How does an antibody grip a largely helical surface where acidic and basic side chains lie side by side, with little exposed hydrocarbon between them? Every charge it covers loses water and needs something in return. This is the problem posed by a site on the late competence development protein ComFB, from the Terrabacteria group.

Target sequence: MVKNYMEEVVNQEIMKILKNYPQQCQCVRCINDMKAITLNDLPPKYIATDQGEVYTKVSELSIQFATDVTRALIDAINRVGEYPRHRK

Starting antibody Fv: VH: QVQLVQSGAEVKKPGASVKVSCKASGYNFPRYFINWVRQAPGQGLEWMGWIVPSSGKADYAQKVQGRVTMTADTSTSTAYMDLRSLRSDDTAVYYCARYGVVRGYSAIDVWGQGTTVTVSS VL: DIVMTQTPLSLSVTPGQPASISCKSSQSLVRADGRTKLYWYLQKPGQPPQLLIYELSNRFSGVPDRFSGSGSGTDFTLKISRVEAEDVGIYYCMQDFTYRYTFGQGTKVEIK

In silico complex, binder last:
Amino acid sequence: MVKNYMEEVVNQEIMKILKNYPQQCQCVRCINDMKAITLNDLPPKYIATDQGEVYTKVSELSIQFATDVTRALIDAINRVGEYPRHRK
Amino acid sequence: QVQLVQSGAEVKKPGASVKVSCKASGYNFPRYFINWVRQAPGQGLEWMGWIVPSSGKADYAQKVQGRVTMTADTSTSTAYMDLRSLRSDDTAVYYCARYGVVRGYSAIDVWGQGTTVTVSS
Amino acid sequence: DIVMTQTPLSLSVTPGQPASISCKSSQSLVRADGRTKLYWYLQKPGQPPQLLIYELSNRFSGVPDRFSGSGSGTDFTLKISRVEAEDVGIYYCMQDFTYRYTFGQGTKVEIK
Repeated sequence: MVKNYMEEVVNQEIMKILKNYPQQCQCVRCINDMKAITLNDLPPKYIATDQGEVYTKVSELSIQFATDVTRALIDAINRVGEYPRHRK
Repeated sequence: QVQLVQSGAEVKKPGASVKVSCKASGYNFPRYFINWVRQAPGQGLEWMGWIVPSSGKADYAQKVQGRVTMTADTSTSTAYMDLRSLRSDDTAVYYCARYGVVRGYSAIDVWGQGTTVTVSS
Repeated sequence: DIVMTQTPLSLSVTPGQPASISCKSSQSLVRADGRTKLYWYLQKPGQPPQLLIYELSNRFSGVPDRFSGSGSGTDFTLKISRVEAEDVGIYYCMQDFTYRYTFGQGTKVEIK
């Protein structure tokens, strides 16, 4: 199975970063918008996978790309925070 | 309104260190990146790095890696850039600049007034 | 690093005449969602840079409509339809594709 590895990285990192944004809306729609914006701002990393290989590669790659992923996530959080696609 | 106000001009000798401050107002300081950009006399703009004030995480341009530390104090809404082991080619105007959101897009939208750092023997 | 190359490096313009500044990037600045991460800044004499154009063609608030940005994935143009005295300064293109910004060399625009 071929997967974009950055999806796994973003899924694992978004909740950690959102701890610093307690006033940010974290409904399913807003979180999905943040993830989509983030993934569109990062180059994809396609890999051939099974479950064990994916977890191992996420651990190894998170050090190498942590800064870029953090930047993209915070940018997405702020963009969704300024222009949410729903009203609260 | 969003505003970045920097510390005053500095004159330093080679080998010394300088710490430039950038006080933010008019927005939620912890949420947005602060970038540092410098401009040597008669030269163009050179990005030095960014910091996220909420987490303290920073990334630096390779040219200054190892000599620069960027920090932030969220209680005073102030970002700092500490450049060590100064050389004459570090003589420049140093700017802080916010990475904000403009009509749903991200951009460096607000700049500080600049801080002149002169390194002379 | 993405190299940004501006031409010309200097431009002398009669007031009221058009001006055009070219910027080329060493790789495409187009994101997967079609956004182009190309920006234009003006640095007036004695001032910090100020944002003119964000993401290829969007004018920042307060920027006159005589300024327009256009381009493709690697070739970009800033046009000033009628140069005025207040437009004097150094114009920079900048990329935000890699989150490690790079600027063009700058184009100095003067009135003649």

All structures and binding outcomes here are computed predictions, untested by experiment. H: and L: mark the antibody's heavy and light chains, target residues have no prefix, and numbering runs sequentially along each chain. Each step makes swaps in the parent, the best design so far.

Step 1. What follows from H:Gly104Ala in CDR-H3 with L:Tyr101His in CDR-L3? The glycine's backbone hydrogen-bonds to Arg79, and the tyrosine to Arg71.

Result: Predicted affinity decreases sharply, and no reliable complex emerges. The loop may need glycine's flexibility, or histidine may fall short of Arg71.

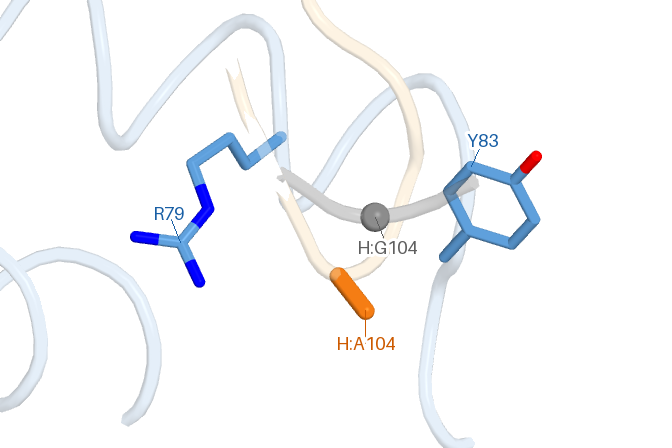
H:Gly104Ala is overlaid on the parent's pose, with the old residue gray, the new one orange, and target Arg79 and Tyr83 blue. In every panel, a dashed line is a polar contact in that particular model; the text goes by what most predictions agree on, which may be fewer bonds.

Step 2. H:Trp50 in CDR-H2 rests against Thr67 and Arg71, while L:Arg35 in CDR-L1 pairs with Asp41 but lies near the like-charged Arg79. How do H:Trp50Gln and L:Arg35Asn fare?

Result: They are predicted to weaken binding. Glutamine only grazes Arg71, asparagine finds no lasting partner, and heavy-chain contacts with Thr70, Arg79 and Glu82 are lost. Giving up both ring and salt bridge probably outweighs any relief from repulsion.

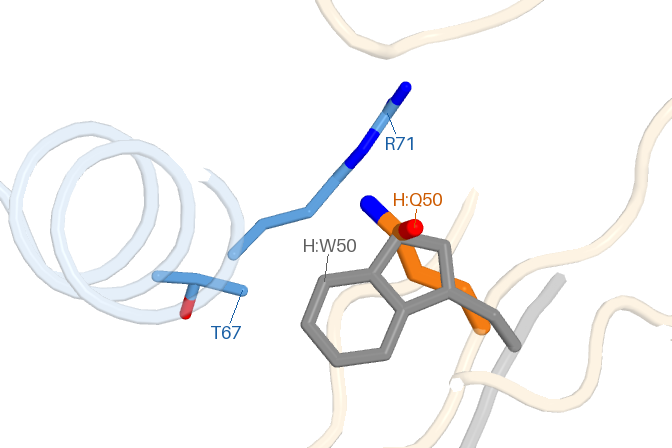
H:Trp50Gln is shown with Thr67 and Arg71.

Step 3. L:Asp96 in CDR-L3 forms a salt bridge with Arg71. What does L:Asp96Trp do?

Result: It is predicted to impair binding severely, leaving no trustworthy pose. A bulky neutral ring probably crowds Arg71 while depriving it of a countercharge.

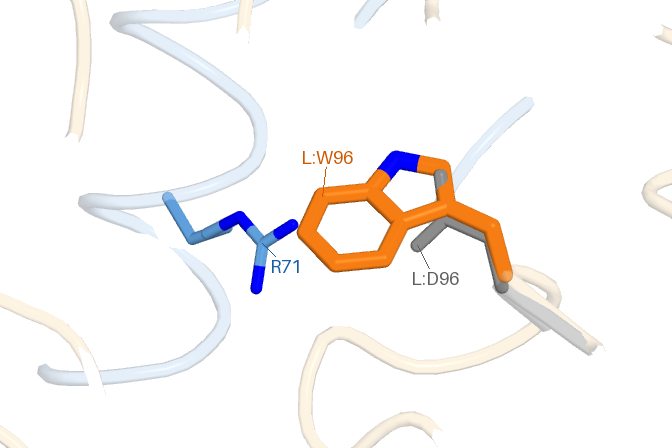
L:Asp96Trp is overlaid on the parent's pose beside Arg71.

Step 4. L:Ala32 in CDR-L1 just brushes Asn40. What happens with L:Ala32Arg?

Result: Predicted affinity decreases. The arginine lies against Asp41 and Pro44, and L:Tyr99 gains a hydrogen bond to Asp41, but L:Arg35 loses its salt bridge there. In this setting, the new contacts seem to displace a more valuable one.

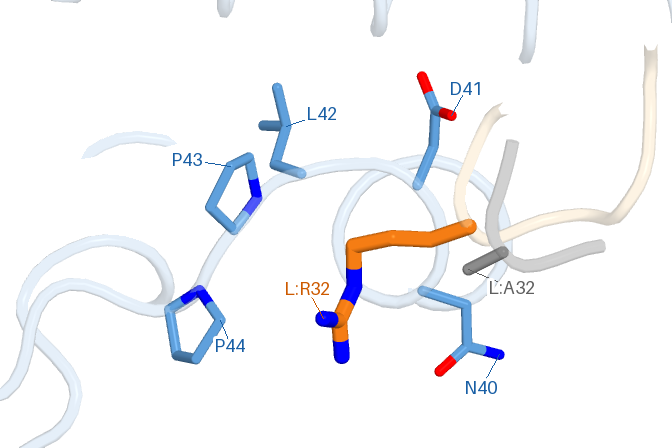
L:Ala32Arg is shown near Asn40, Asp41 and Pro44, with the parent overlaid on the new pose.

Step 5. H:Arg31 in CDR-H1 touches Tyr21 and hydrogen-bonds to Gln24 and Asn78, while H:Ser106 in CDR-H3 hydrogen-bonds to Asp75. What of H:Arg31Trp with H:Ser106Thr?

Result: The pair is predicted to weaken binding greatly, and the antibody cannot be placed with confidence. Losing arginine's hydrogen bonds is a plausible cause, though neither swap is tested alone.

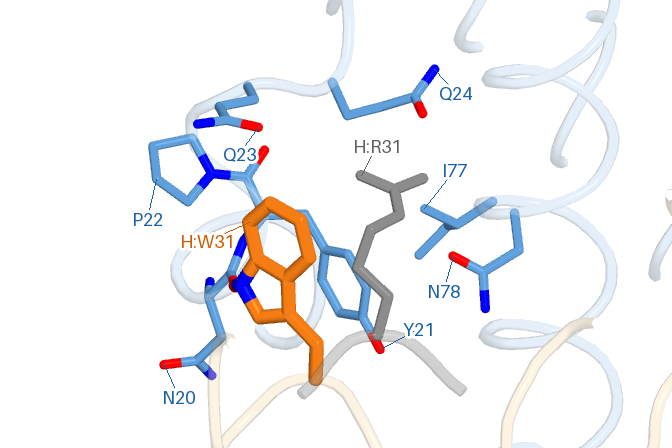
H:Arg31Trp is shown with Tyr21, Gln24 and Asn78.

Step 6. H:Val101 in CDR-H3 sits against Asn78, Arg79 and Glu82, and L:Thr98 in CDR-L3 skims Asp68. How do H:Val101Leu and L:Thr98Gln compare?

Result: They are predicted to impair binding, despite added packing elsewhere. Leucine keeps Asn78 and Arg79 but loses Glu82, while glutamine still only skims Asp68. Valine's compact shape may suit this helix better.

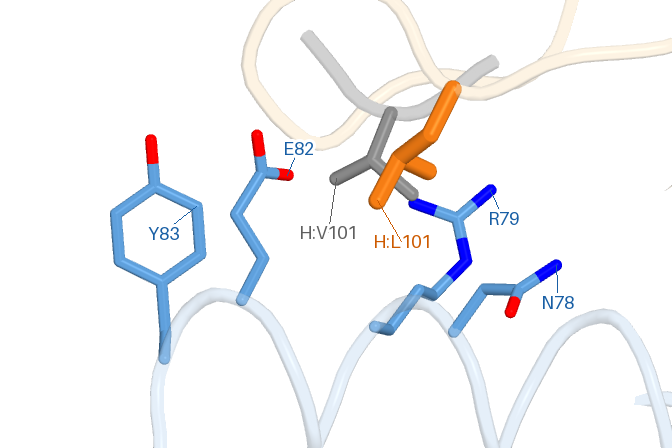
H:Val101Leu is shown with Asn78, Arg79 and Glu82.

Step 7. What if H:Ser106Lys replaces the serine bonded to Asp75, and L:Ala32His the alanine beside Asn40?

Result: Predicted affinity decreases steeply, with no dependable pose to inspect. Lysine could in principle pair with Asp75, but it may be too long or be repelled by Arg79. Histidine may also contribute.

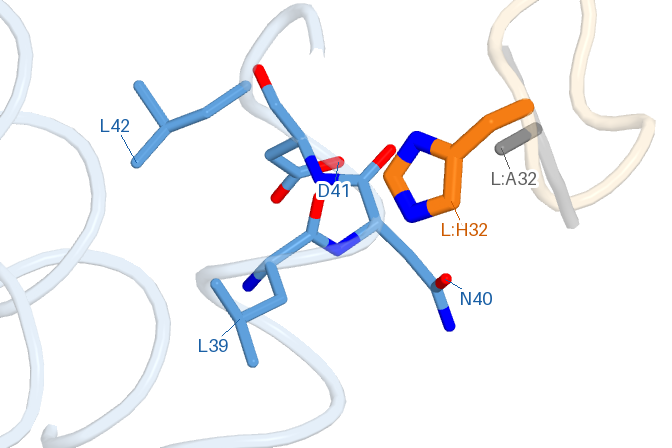
L:Ala32His is overlaid on the parent's pose near Asn40 and Asp41.

Step 8. H:Lys57 in CDR-H2 touches and hydrogen-bonds to Thr70. What comes of H:Lys57Ala together with L:Ala32Arg, next to Asn40?

Result: Predicted affinity is about unchanged, and the parent stays. Alanine hardly reaches Thr70, while arginine meets Pro44 and hydrogen-bonds to the backbones of Leu39 and Leu42. H:Asp59 gains a bond to Gln64. The L:Arg35 salt bridge survives, which may explain the difference from step 4.

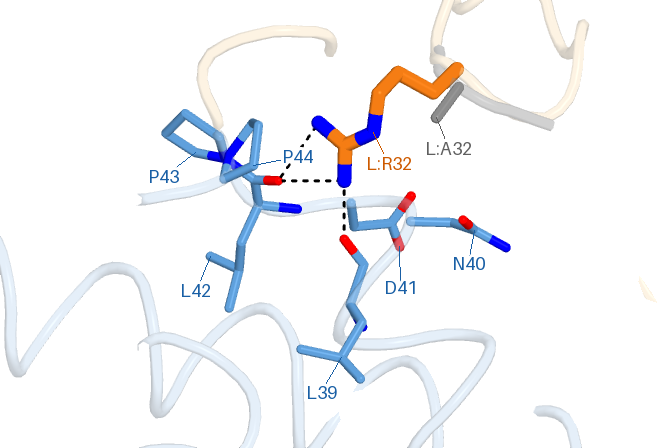
L:Ala32Arg is shown with Leu39, Leu42 and Pro44.

Step 9. H:Asp59 in CDR-H2 touches Thr67 near the like-charged Asp68, and H:Tyr105 in CDR-H3 has no stable target contact. What do H:Asp59Asn and H:Tyr105Gly bring?

Result: Predicted binding holds roughly level, and neither is kept. Asparagine retains Thr67 and hydrogen-bonds to Gln64, glycine grazes Arg79, and H:Gly104 loses its bond to Arg79. A looser loop may offset the reduced repulsion.

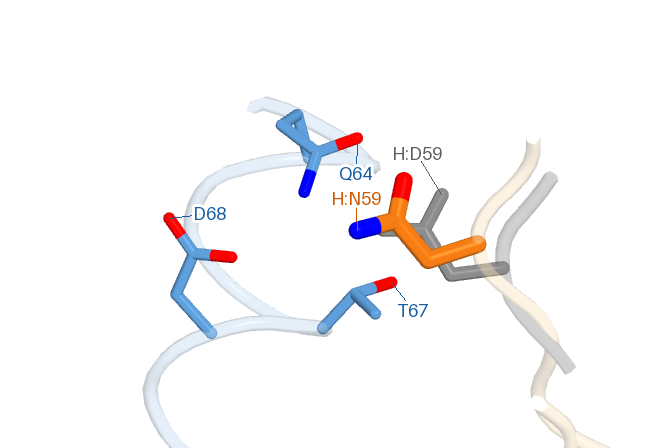
H:Asp59Asn is shown with Gln64, Thr67 and Asp68.

Step 10. L:Tyr99 in CDR-L3 lies against Arg71 and Ala72, with a backbone hydrogen bond to Arg71. What does removing its hydroxyl through L:Tyr99Phe do?

Result: The swap is predicted to improve binding and enters the parent. The ring now contacts Asp68, Arg71 and Ala72. It probably settles against the helix more easily with no hydroxyl to accommodate.

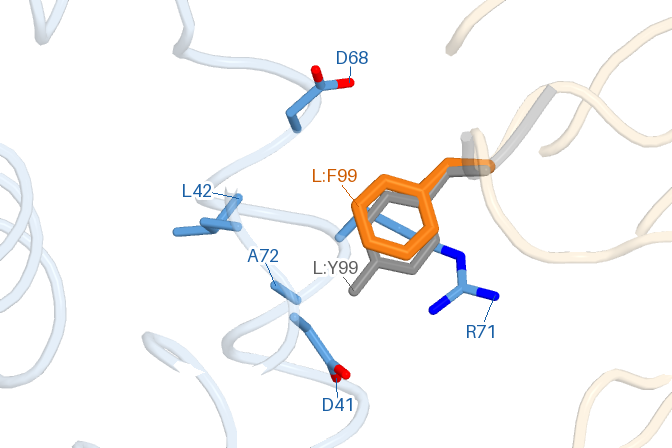
L:Tyr99Phe is shown with Asp68, Arg71 and Ala72.

Step 11. H:Val52 in CDR-H2 leans on Ile74. How does the slightly larger side chain of H:Val52Ile fare?

Result: Predicted affinity barely moves, so valine stays. Isoleucine also meets Ile74, suggesting that either fits. Elsewhere, H:Asp59 gains a hydrogen bond to Gln64 and H:Arg31 loses a backbone bond to Tyr21.

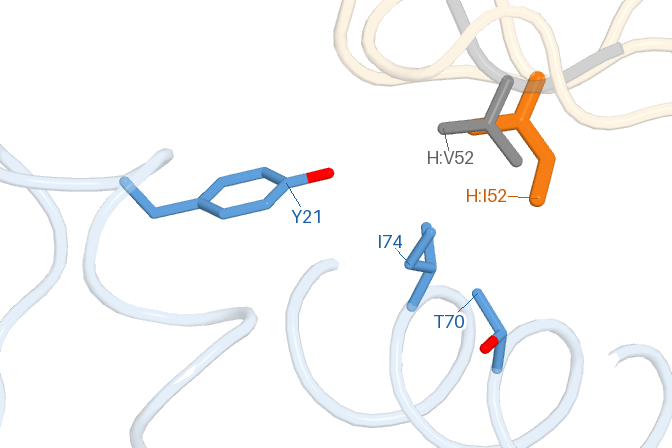
H:Val52Ile is shown with Tyr21, Thr70 and Ile74.

Step 12. H:Phe33 in CDR-H1 covers Arg71 and Ile74. What happens with H:Phe33Met?

Result: Binding is predicted to stay much the same, and the parent stands. Methionine covers the same residues, so nonpolar contact seems to matter more here than aromaticity.

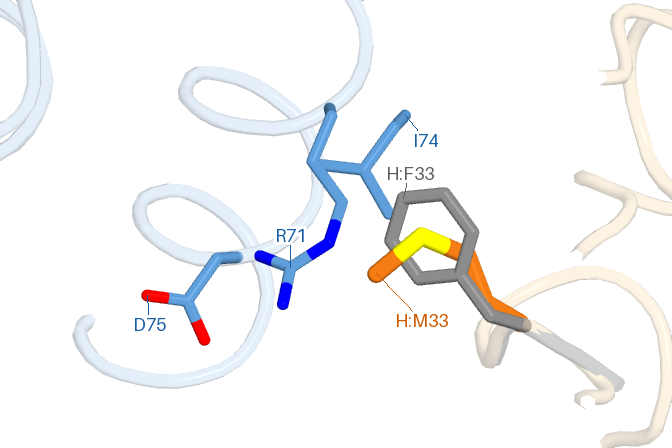
H:Phe33Met is shown with Arg71, Ile74 and Asp75.

Step 13. What about H:Phe33Trp over Arg71 and Ile74, combined with H:Lys57Gln where lysine rests on Thr70?

Result: The pair is predicted to impair binding heavily, and no credible pose is found. Since step 8 tolerates losing the lysine, tryptophan's bulk is the likelier cause, though unproven.

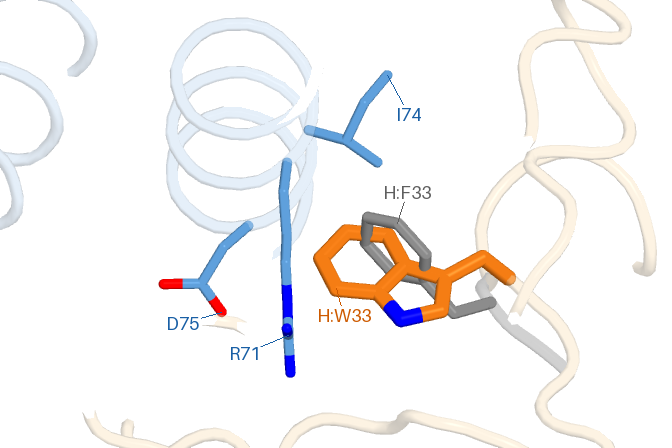
H:Phe33Trp is shown with Arg71, Ile74 and Asp75.

Step 14. In the current parent, H:Tyr99 in CDR-H3 touches and hydrogen-bonds to Arg71, and L:Ala32 rests on Asn40. What follows from H:Tyr99Leu with L:Ala32Arg?

Result: Predicted affinity increases, and both carry forward. Leucine lightly brushes Arg71 and Asp75, and arginine lies against Pro44. H:Asp59 gains its Gln64 bond, while H:Arg31 loses its backbone bond to Tyr21. These contacts do not readily explain the gain, and neither swap can claim it alone.

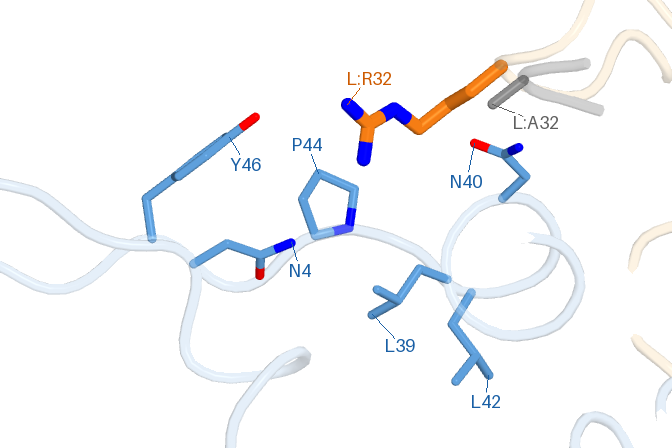
L:Ala32Arg is shown with Asn40, Pro44 and Tyr46.

Step 15. With H:Val52 against Ile74 and H:Ser106 hydrogen-bonded to Asp75, what do H:Val52Ile and H:Ser106Val do?

Result: They are predicted to strengthen binding, and both join the parent. Isoleucine keeps Ile74, while valine trades the hydrogen bond for packing against Asp75 and Arg79. Step 11 hints that valine matters more, albeit in a different parent. Its similarity to threonine in shape also casts suspicion on H:Arg31Trp in step 5.

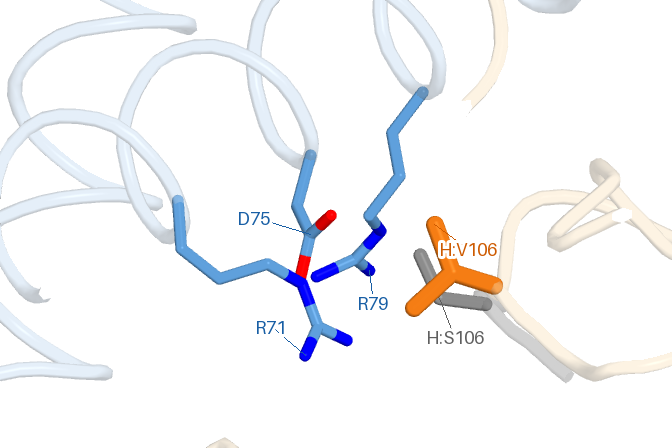
H:Ser106Val is shown with Arg71, Asp75 and Arg79.

Step 16. H:Tyr32 in CDR-H1 touches Asn78 and hydrogen-bonds to Glu82, while L:Phe99 contacts Asp68, Arg71 and Ala72. How do H:Tyr32Gln and L:Phe99Tyr fare?

Result: They are predicted to weaken binding. Glutamine loses Glu82 and scarcely reaches Asn78, while tyrosine keeps the ring's contacts and adds hydrogen bonding to Asp41. Given step 10, both swaps may carry a cost.

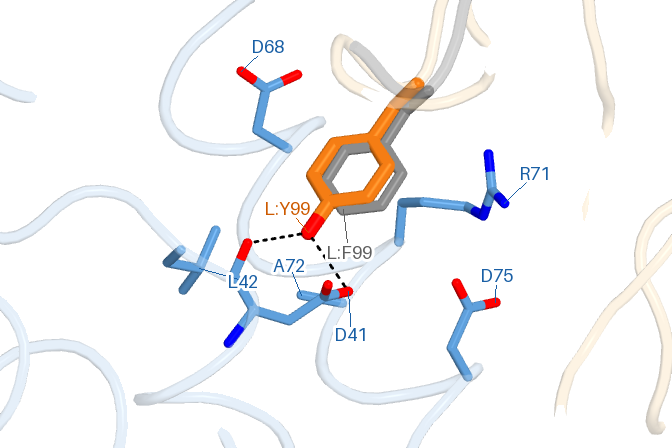
L:Phe99Tyr is shown with Asp41, Asp68, Arg71 and Ala72.

The best design comes from step 15 and is predicted to bind far better than the start. It carries H:Val52Ile, H:Tyr99Leu, H:Ser106Val, L:Ala32Arg and L:Tyr99Phe.

Final sequence: VH: QVQLVQSGAEVKKPGASVKVSCKASGYNFPRYFINWVRQAPGQGLEWMGWIIPSSGKADYAQKVQGRVTMTADTSTSTAYMDLRSLRSDDTAVYYCARLGVVRGYVAIDVWGQGTTVTVSS VL: DIVMTQTPLSLSVTPGQPASISCKSSQSLVRRDGRTKLYWYLQKPGQPPQLLIYELSNRFSGVPDRFSGSGSGTDFTLKISRVEAEDVGIYYCMQDFTFRYTFGQGTKVEIK

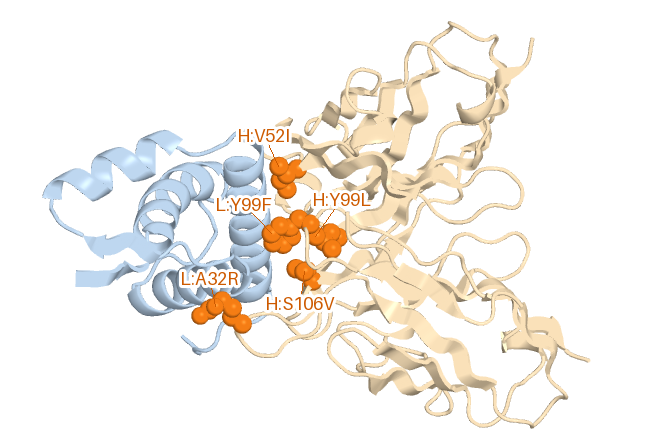
The final complex shows the target in pale blue and the antibody in pale orange, with changed side chains as orange spheres.

What, then, does this target want? The predictions favor surrounding Arg71 with a countercharge at L:Asp96, a hydrogen-bond partner at L:Tyr101, and nonpolar surface from H:Trp50, L:Phe99 and H:Phe33, where methionine also serves. Ile74 accepts valine or isoleucine at H:52, and compact valines at H:101 and H:106 suit the helix from Asp75 to Glu82. Leucine at H:99 and arginine at L:32 are supported only as a pair.

Around this core, the predictions favor keeping the polar links from H:Arg31 to Gln24 and Asn78, H:Tyr32 to Glu82, H:Gly104 to Arg79, and L:Arg35 to Asp41, though most of that evidence comes from paired swaps. They discourage introducing tryptophan at established contacts, placing a long cation at H:106, and assuming that an extra hydrogen bond always pays.